Substitutions in a minibinder against a chemoreceptor zinc-binding domain protein

The target is a chemoreceptor zinc-binding domain-containing protein from Candidatus Competibacteraceae, or possibly one domain of it.

Target sequence: MPQLINQFINAHLQWISKLTASIYGGQIPDRDTASVDNVCALGKWIHGEGNQLHGNVKGFAELREKHRQFHLAVGQVIDLVNANKVDEAKVEMASGKFRQISGEVVNLLSRLRNSIKGVDMAQ

Starting binder: QSPESYAAALARITRAFAEIREMVEEAFENAESDEELDEALQRIFNNDPFDFLDEFFKEVDEEEQ

Predicted starting complex, target first:
Amino acid sequence: MPQLINQFINAHLQWISKLTASIYGGQIPDRDTASVDNVCALGKWIHGEGNQLHGNVKGFAELREKHRQFHLAVGQVIDLVNANKVDEAKVEMASGKFRQISGEVVNLLSRLRNSIKGVDMAQ
Amino acid sequence: QSPESYAAALARITRAFAEIREMVEEAFENAESDEELDEALQRIFNNDPFDFLDEFFKEVDEEEQ
């Protein structure tokens, strides 16, 4: 279980990398699938097995909400890139709402890992 | 933007994020407590490594001019 949270953090990094690449002419992710919170691996877990097993663990609801906000922010960056507003996209990723939400998702994932360890011990 | 310019930017992006990934792996490997892990991840995602993005974008833009 804790190794799954590590994998979610690494997948989160890949999103940041893909968005950064799209600013410099890389493939732009599909806006509709990238902006929703139920298609990626973490999202599928949050809305499925994770909710079933850990939905009442402290921090789970907050992670779900912040992860949803992260995918909305991904969509906003994609909108800027698609509108050829590359400088605005760079600001969002470097110092804007996207960067702030990205860090909060990781912090919540780490704290959820800690909470899950406590719950697993009670079994 | 030329294919060669894109390839150079992608290589720099790949290298930068590989370094961040190594920092994350090191945090999981080396942390001796949950609190230490939380602090290490906060440094990686809320502070110095991601603050480089502004400088990174400036450097890449200057190379493409």

All structures and outcomes here are computed predictions, and none has been confirmed by experiment.

Round 1 tries D51V in the binder's second helix, where the aspartate forms a salt bridge with target R99. The substitution leaves predicted affinity about the same, so the starting design remains the parent, the best design so far. Valine only grazes R99, and binder N47 loses its backbone hydrogen bond to that arginine. These polar links apparently add little, perhaps because water competes well for them.

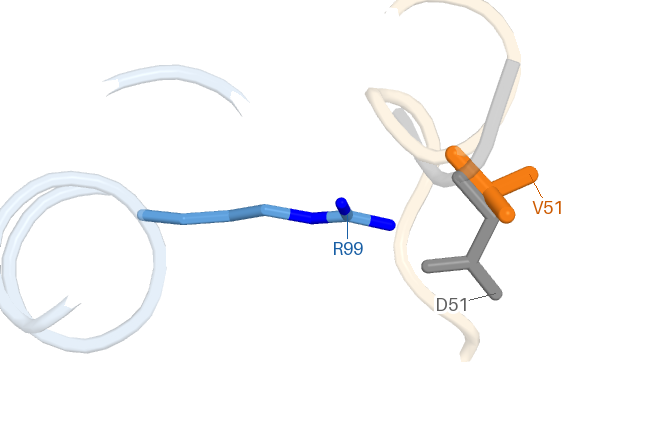
D51V beside target R99, with the old side chain in gray, the new one in orange and target residues in blue. Each close-up shows one of several predicted models, with close polar atoms joined by dashes; some don't hold up in repeat predictions, and the text doesn't count them.

Round 2 combines A9H and D34S. In the first helix, A9 rests against target Y24, while D34 in the second forms salt bridges with target R113 and K117 and touches N114. With this pair, the target is predicted to be held more weakly, and the parent stays. No reliable bound arrangement emerges, so crowding by histidine and loss of the negative charge are both only possibilities.

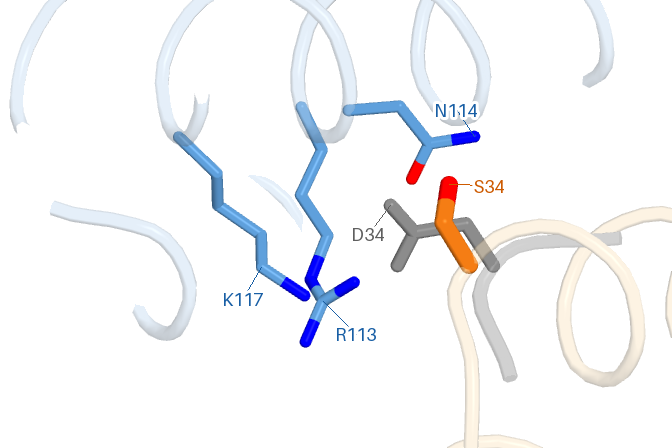
D34S with target R113, N114 and K117, the variant overlaid on the parent's pose.

Round 3 makes L10K, replacing a first-helix leucine that lies against target A21. Predicted affinity stays about level, and the lysine is not kept. It finds no lasting partner, and binder D38 loses a hydrogen bond to target N114, but binder Q1, I13 and R21 pick up target Y24, S17 and N10, respectively. The gains and losses may roughly cancel.

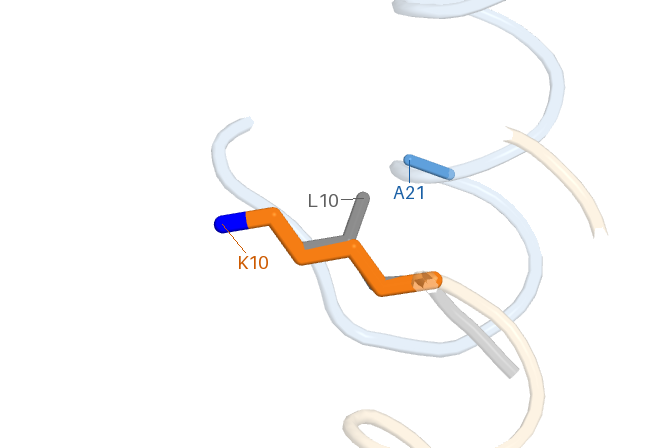
L10K next to target A21.

Round 4 pairs F17W with F50L. These phenylalanines reach target I16 from different helices, and F17 also meets target S17. Computed affinity falls below the parent's, and the pair is dropped. The variant cannot be placed with confidence. Enlarging one side chain while shrinking the other could spoil the fit around I16, though either alone might be responsible.

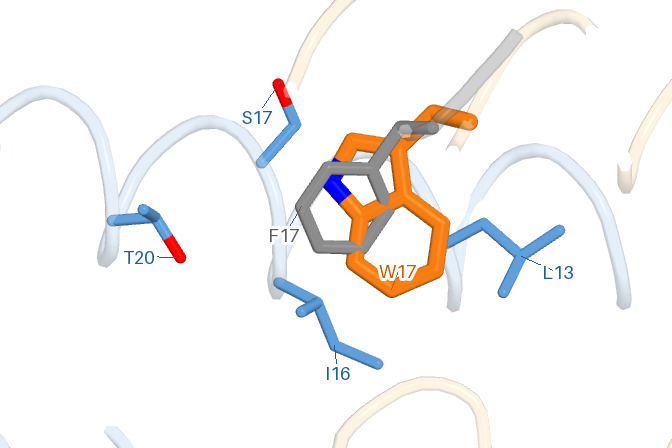
F17W among target L13, I16, S17 and T20.

Round 5 tests R21K and L41F. On the first helix, R21 brushes target N10 and L13, and on the second, L41 lightly contacts target I9, V106 and S110. Together the substitutions compromise predicted affinity, so neither is kept. The binding geometry is uncertain, but a rigid phenyl ring may need more room than the leucine site offers.

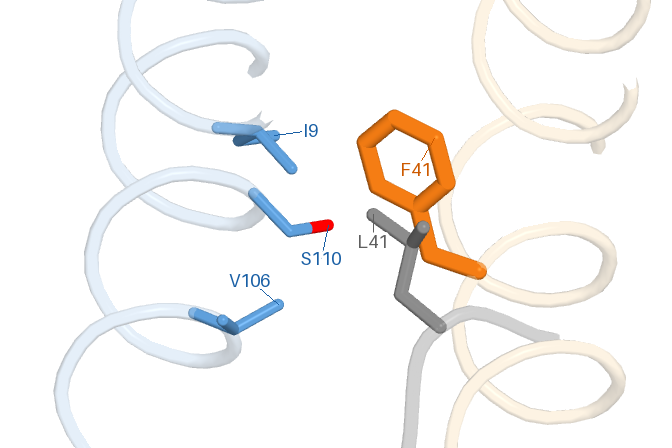
L41F near target I9, V106 and S110.

Round 6 introduces R21W and D61W. R21 skims target N10 and L13, while D61, late in the second helix, pairs with target K90 and sits close to the like-charged target D87. Should both be adopted, the expected hold on the target would be weaker, so the parent stands. There is no dependable complex to inspect. Any relief of charge repulsion seems outweighed, perhaps by the lost salt bridge or the bulk of the tryptophans.

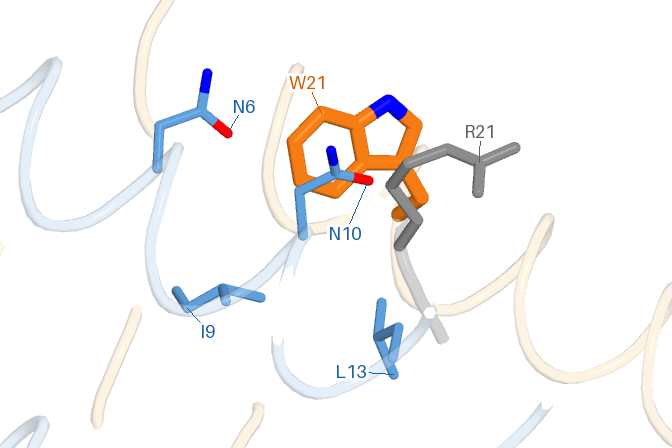
R21W with target N6, I9, N10 and L13.

Round 7 makes F28V and L37K. F28 in the first helix covers target N6 and I9, and L37 in the second leans on target R113. Predicted affinity goes down, and the pair is discarded. Without a trustworthy placement I can only infer why: valine has less reach than phenylalanine, and lysine would put a positive charge beside an arginine.

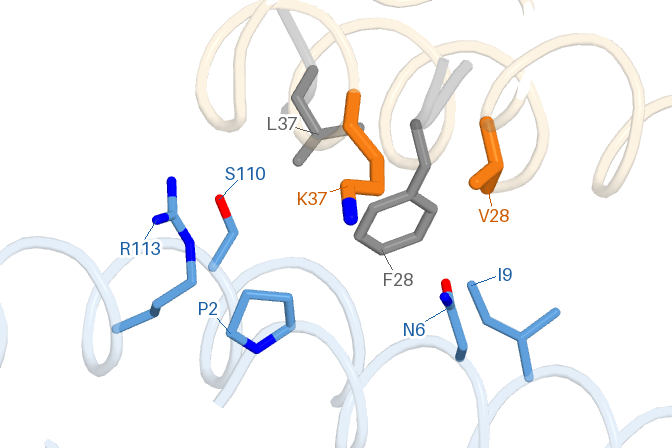
F28V and L37K with target P2, N6, I9, S110 and R113.

Round 8 tries V24W alone, at a first-helix position just within reach of target N6, I9, N10 and L13. Modelled affinity is lower than the parent's, so valine stays. The prediction settles on no convincing binding mode. The loss belongs to this single substitution, and the likely reason is that an indole is too large for the gap.

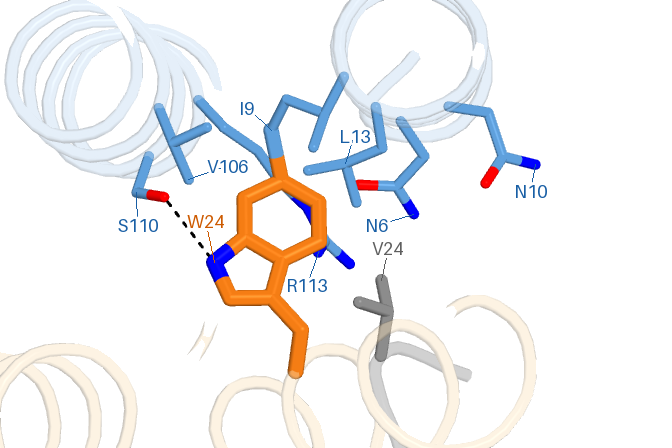
V24W with target residues including N6, I9, N10 and L13.

Round 9 combines D34S with Q42E, both in the second helix. D34 pairs with target R113 and K117, whereas Q42 makes only glancing contact with target N107 and R111. The combination reduces predicted affinity and is set aside. The new contacts are unclear. Both variants containing D34S have lost ground, which hints that the aspartate matters, although each carries another change.

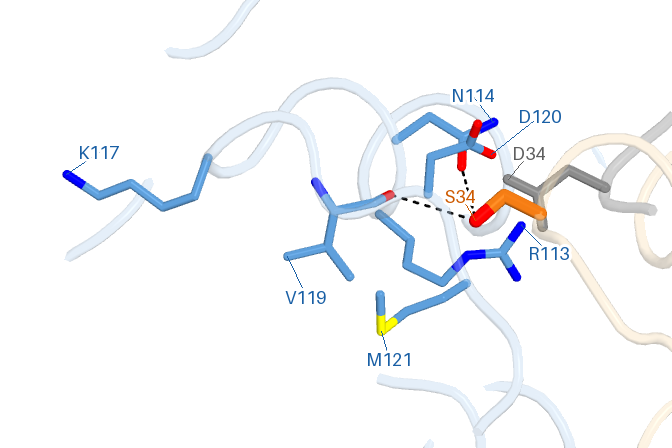
D34S with nearby target residues including R113, N114 and K117.

Round 10 puts L53P into the second helix, where leucine contacts target A94. With proline there, the target is expected to be held more loosely, and the parent is retained. No credible complex results. Proline lacks the amide hydrogen that a helix uses for backbone bonding, so the damage may extend beyond the missing leucine contact.

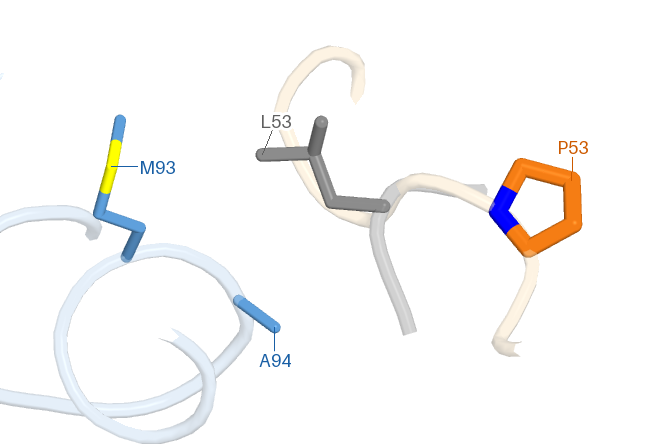
L53P near target M93 and A94, the variant overlaid on the parent's pose.

Round 11 tests D34Q and F50Y, changing the partner of target R113 and K117 along with a ring that sits against target I16. Predicted affinity drops, and neither goes forward. The binder's position is again in doubt. Glutamine cannot form salt bridges, and a tyrosine hydroxyl may be costly to bury, but this round cannot separate those effects.

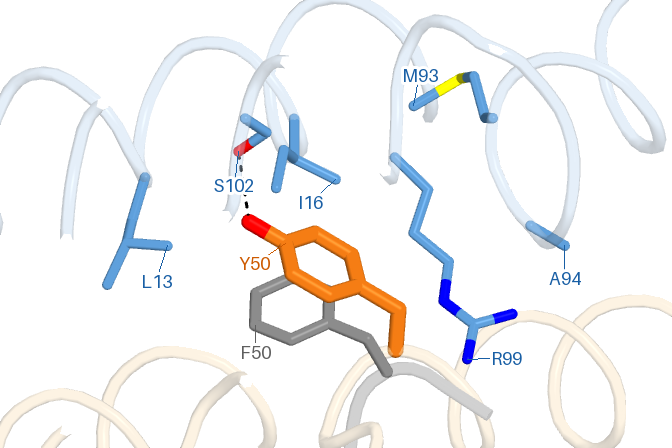
F50Y among target L13, I16, M93, A94, R99 and S102.

Round 12 makes L41Q by itself, at the leucine that grazes target I9, V106 and S110. Computed affinity decreases relative to the parent, which keeps its leucine. The variant has no well-defined bound structure. Such light contacts hardly explain the loss, so I suspect that L41 also supports the binder's hydrophobic core, where an amide would fit poorly.

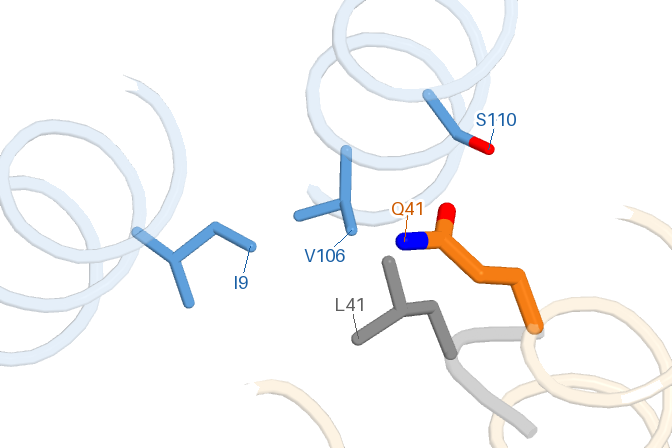
L41Q beside target I9, V106 and S110.

Round 13 pairs Y6H with P49V. Y6, early in the first helix, lies against target Y24, and P49 in the second has no consistent target contact. The pair boosts predicted affinity by a large margin and becomes the parent.

H6 still touches target Y24 and adds a hydrogen bond to its backbone, while V49 reaches target I16. Binder L10 and I13 also gain contact with Y24, and binder F45 with I16, although the D34 salt bridge to target R113 and the N47 backbone bond to target R99 disappear. Replacing proline may regularize the helix while adding nonpolar surface, and histidine may help anchor the other helix. Neither substitution is tested alone, so the credit belongs to the pair.

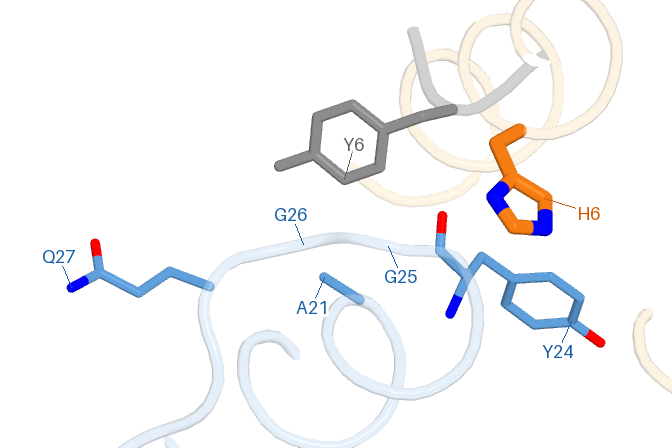
Y6H with target A21, Y24, G25, G26 and Q27.

Round 14 tries V24I on this parent, in which the valine only skims target I9, N10 and L13. With isoleucine, the target is predicted to be held more tightly, and the substitution is carried forward. I24 now nestles against target I9 and L13, binder E25 gains a hydrogen bond to target N6, and binder D34 recovers its bridge to target R113. Read alongside V24W, this suggests a small hydrophobic gap with room for an extra carbon but not for a double ring.

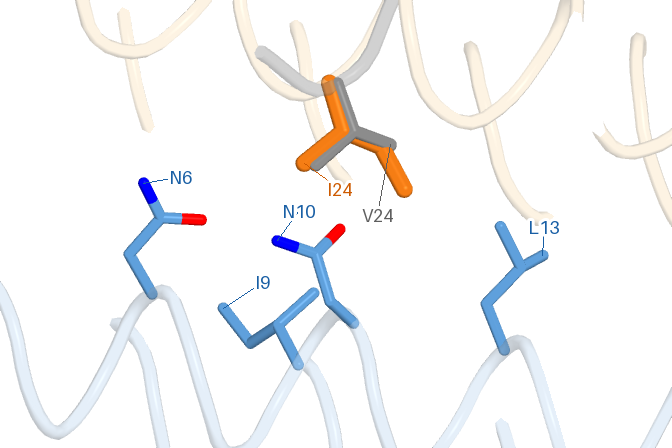
V24I among target N6, I9, N10 and L13.

Round 15 combines L10V and N46Q. L10 contacts target A21 and Y24, and N46 in the second helix has a backbone hydrogen bond to target R99. Predicted affinity declines, so the parent is unchanged. Both new residues preserve those contacts, leaving no local explanation. Farther away, binder I24, E25 and D34 lose their links to target I9, N6 and R113, respectively, which may reflect a small shift in how the binder sits.

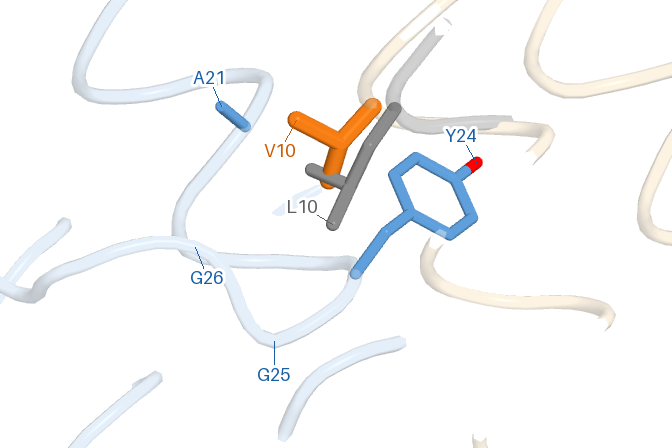
L10V near target A21, Y24, G25 and G26.

Round 16 makes F56V, replacing a second-helix ring that rests on target Y24. Modelled affinity comes out below the parent's, and phenylalanine stays. Valine still reaches Y24, but the same distant links to target I9, N6 and R113 are lost. A small branched side chain probably covers tyrosine less well than an aromatic ring, and it is also less favorable in a helix.

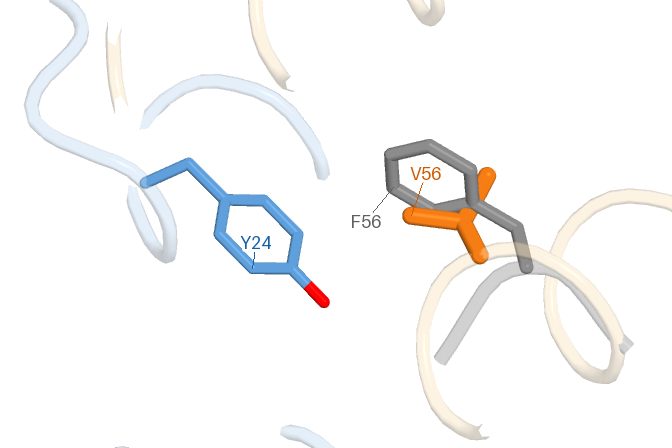
F56V beside target Y24.

Round 17 introduces S5I and E26A, at first-helix positions that make no persistent contact with the target. The pair raises predicted affinity and becomes the parent. Neither new residue engages the target steadily, and binder H6 loses its hydrogen bond to the backbone of target Y24, so the contacts do not explain the gain. An indirect effect on helix stability or overall charge is possible.

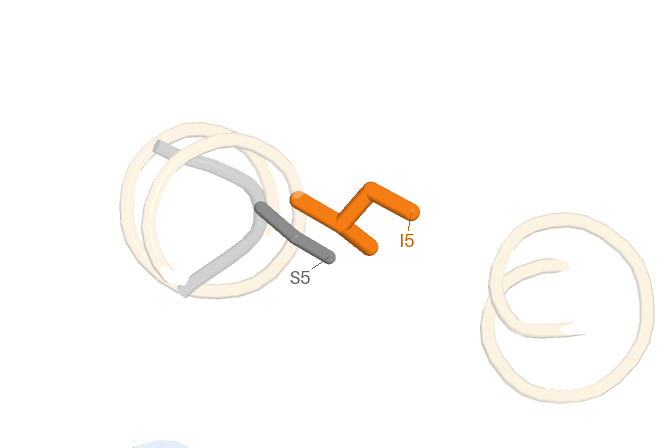
S5I, with no target residue close enough to be drawn.

Round 18 tests L41N and F45R, one turn apart in the second helix. L41 lightly touches target I9, V106 and S110, while F45 spans target I9, L13, I16 and V106. Should these be adopted, the predicted hold on the target would be far weaker, so both are rejected. N41 makes a hydrogen bond to target S110, but R45 leaves the hydrophobic patch for target G103, and binder F17 and I20 both lose target L13. Exchanging a central aromatic ring for a charge is a plausible cause, though round 12 suggests that a polar residue at position 41 also costs something.

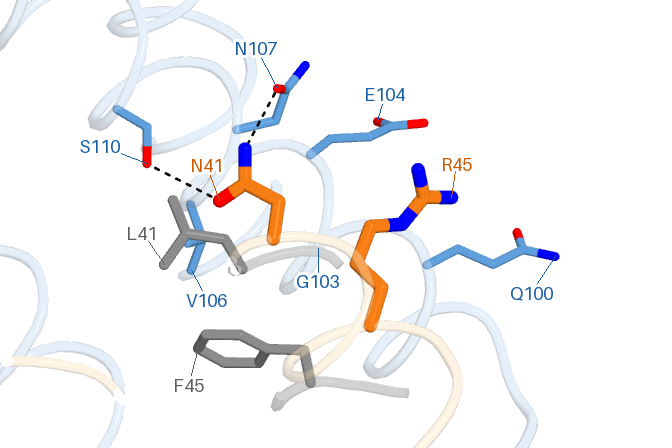
F45R and L41N with target Q100, G103, E104, V106, N107 and S110, the parent overlaid on the variant's pose.

Round 19 pairs L10P with D51V. L10 sits against target A21 and Y24, and D51 forms its salt bridge with target R99. Predicted affinity falls steeply, and the parent stays. P10 touches target Y24 and G26 but loses A21, V51 has no stable partner, and binder I24, E25 and F28 lose target I9, N6 and R113, despite some new contacts elsewhere. Since D51V and L10K are each about neutral in the starting design, distortion of the first helix by proline is the likeliest explanation.

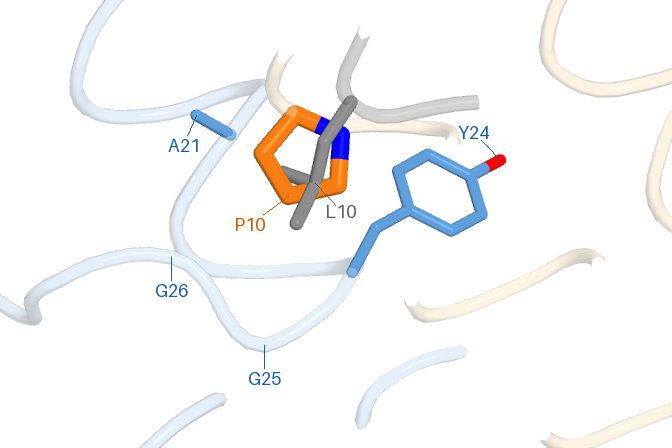
L10P with target A21, Y24, G25 and G26.

The best design overall is the one from round 17, carrying S5I, Y6H, V24I, E26A and P49V. It is predicted to bind far better than the start, with a confidently modelled interface.

Final binder: QSPEIHAAALARITRAFAEIREMIEAAFENAESDEELDEALQRIFNNDVFDFLDEFFKEVDEEEQ

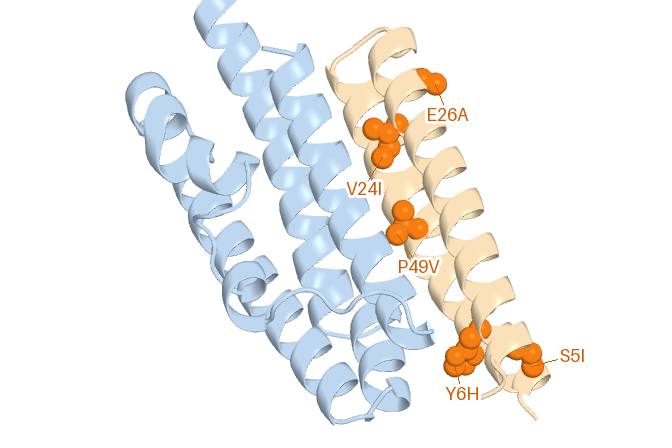
The whole final complex, with the target in pale blue, the binder in pale orange and side chains that differ from the start as orange spheres.

For this target, the predictions favor closely fitted nonpolar side chains over the patch formed by its I9, L13, I16 and V106. Binder F45 spans that patch, supported by phenylalanines at 17, 28 and 50 and aliphatic residues at 20, 24, 41 and 49. The clearest single-substitution evidence supports isoleucine over valine or tryptophan at 24, and leucine over glutamine at 41. A second cluster surrounds target Y24 with binder H6, A9, L10, I13, F56, F57 and V60. There, position 56 does better with its ring than with valine, position 10 tolerates lysine in the starting design, and histidine at 6 is favored in combination with valine at 49.

Among polar contacts, the predictions favor keeping an acid at binder position 34, facing target R113 and K117, though that evidence comes from paired substitutions. Binder E25, D38 and Q42 supply hydrogen bonds to the target's asparagines, while the D51 salt bridge to target R99 looks dispensable. The changes the predictions argue against are proline within either helix, tryptophan in small gaps, smaller replacements for the interface phenylalanines, and polar or charged side chains over the hydrophobic patch.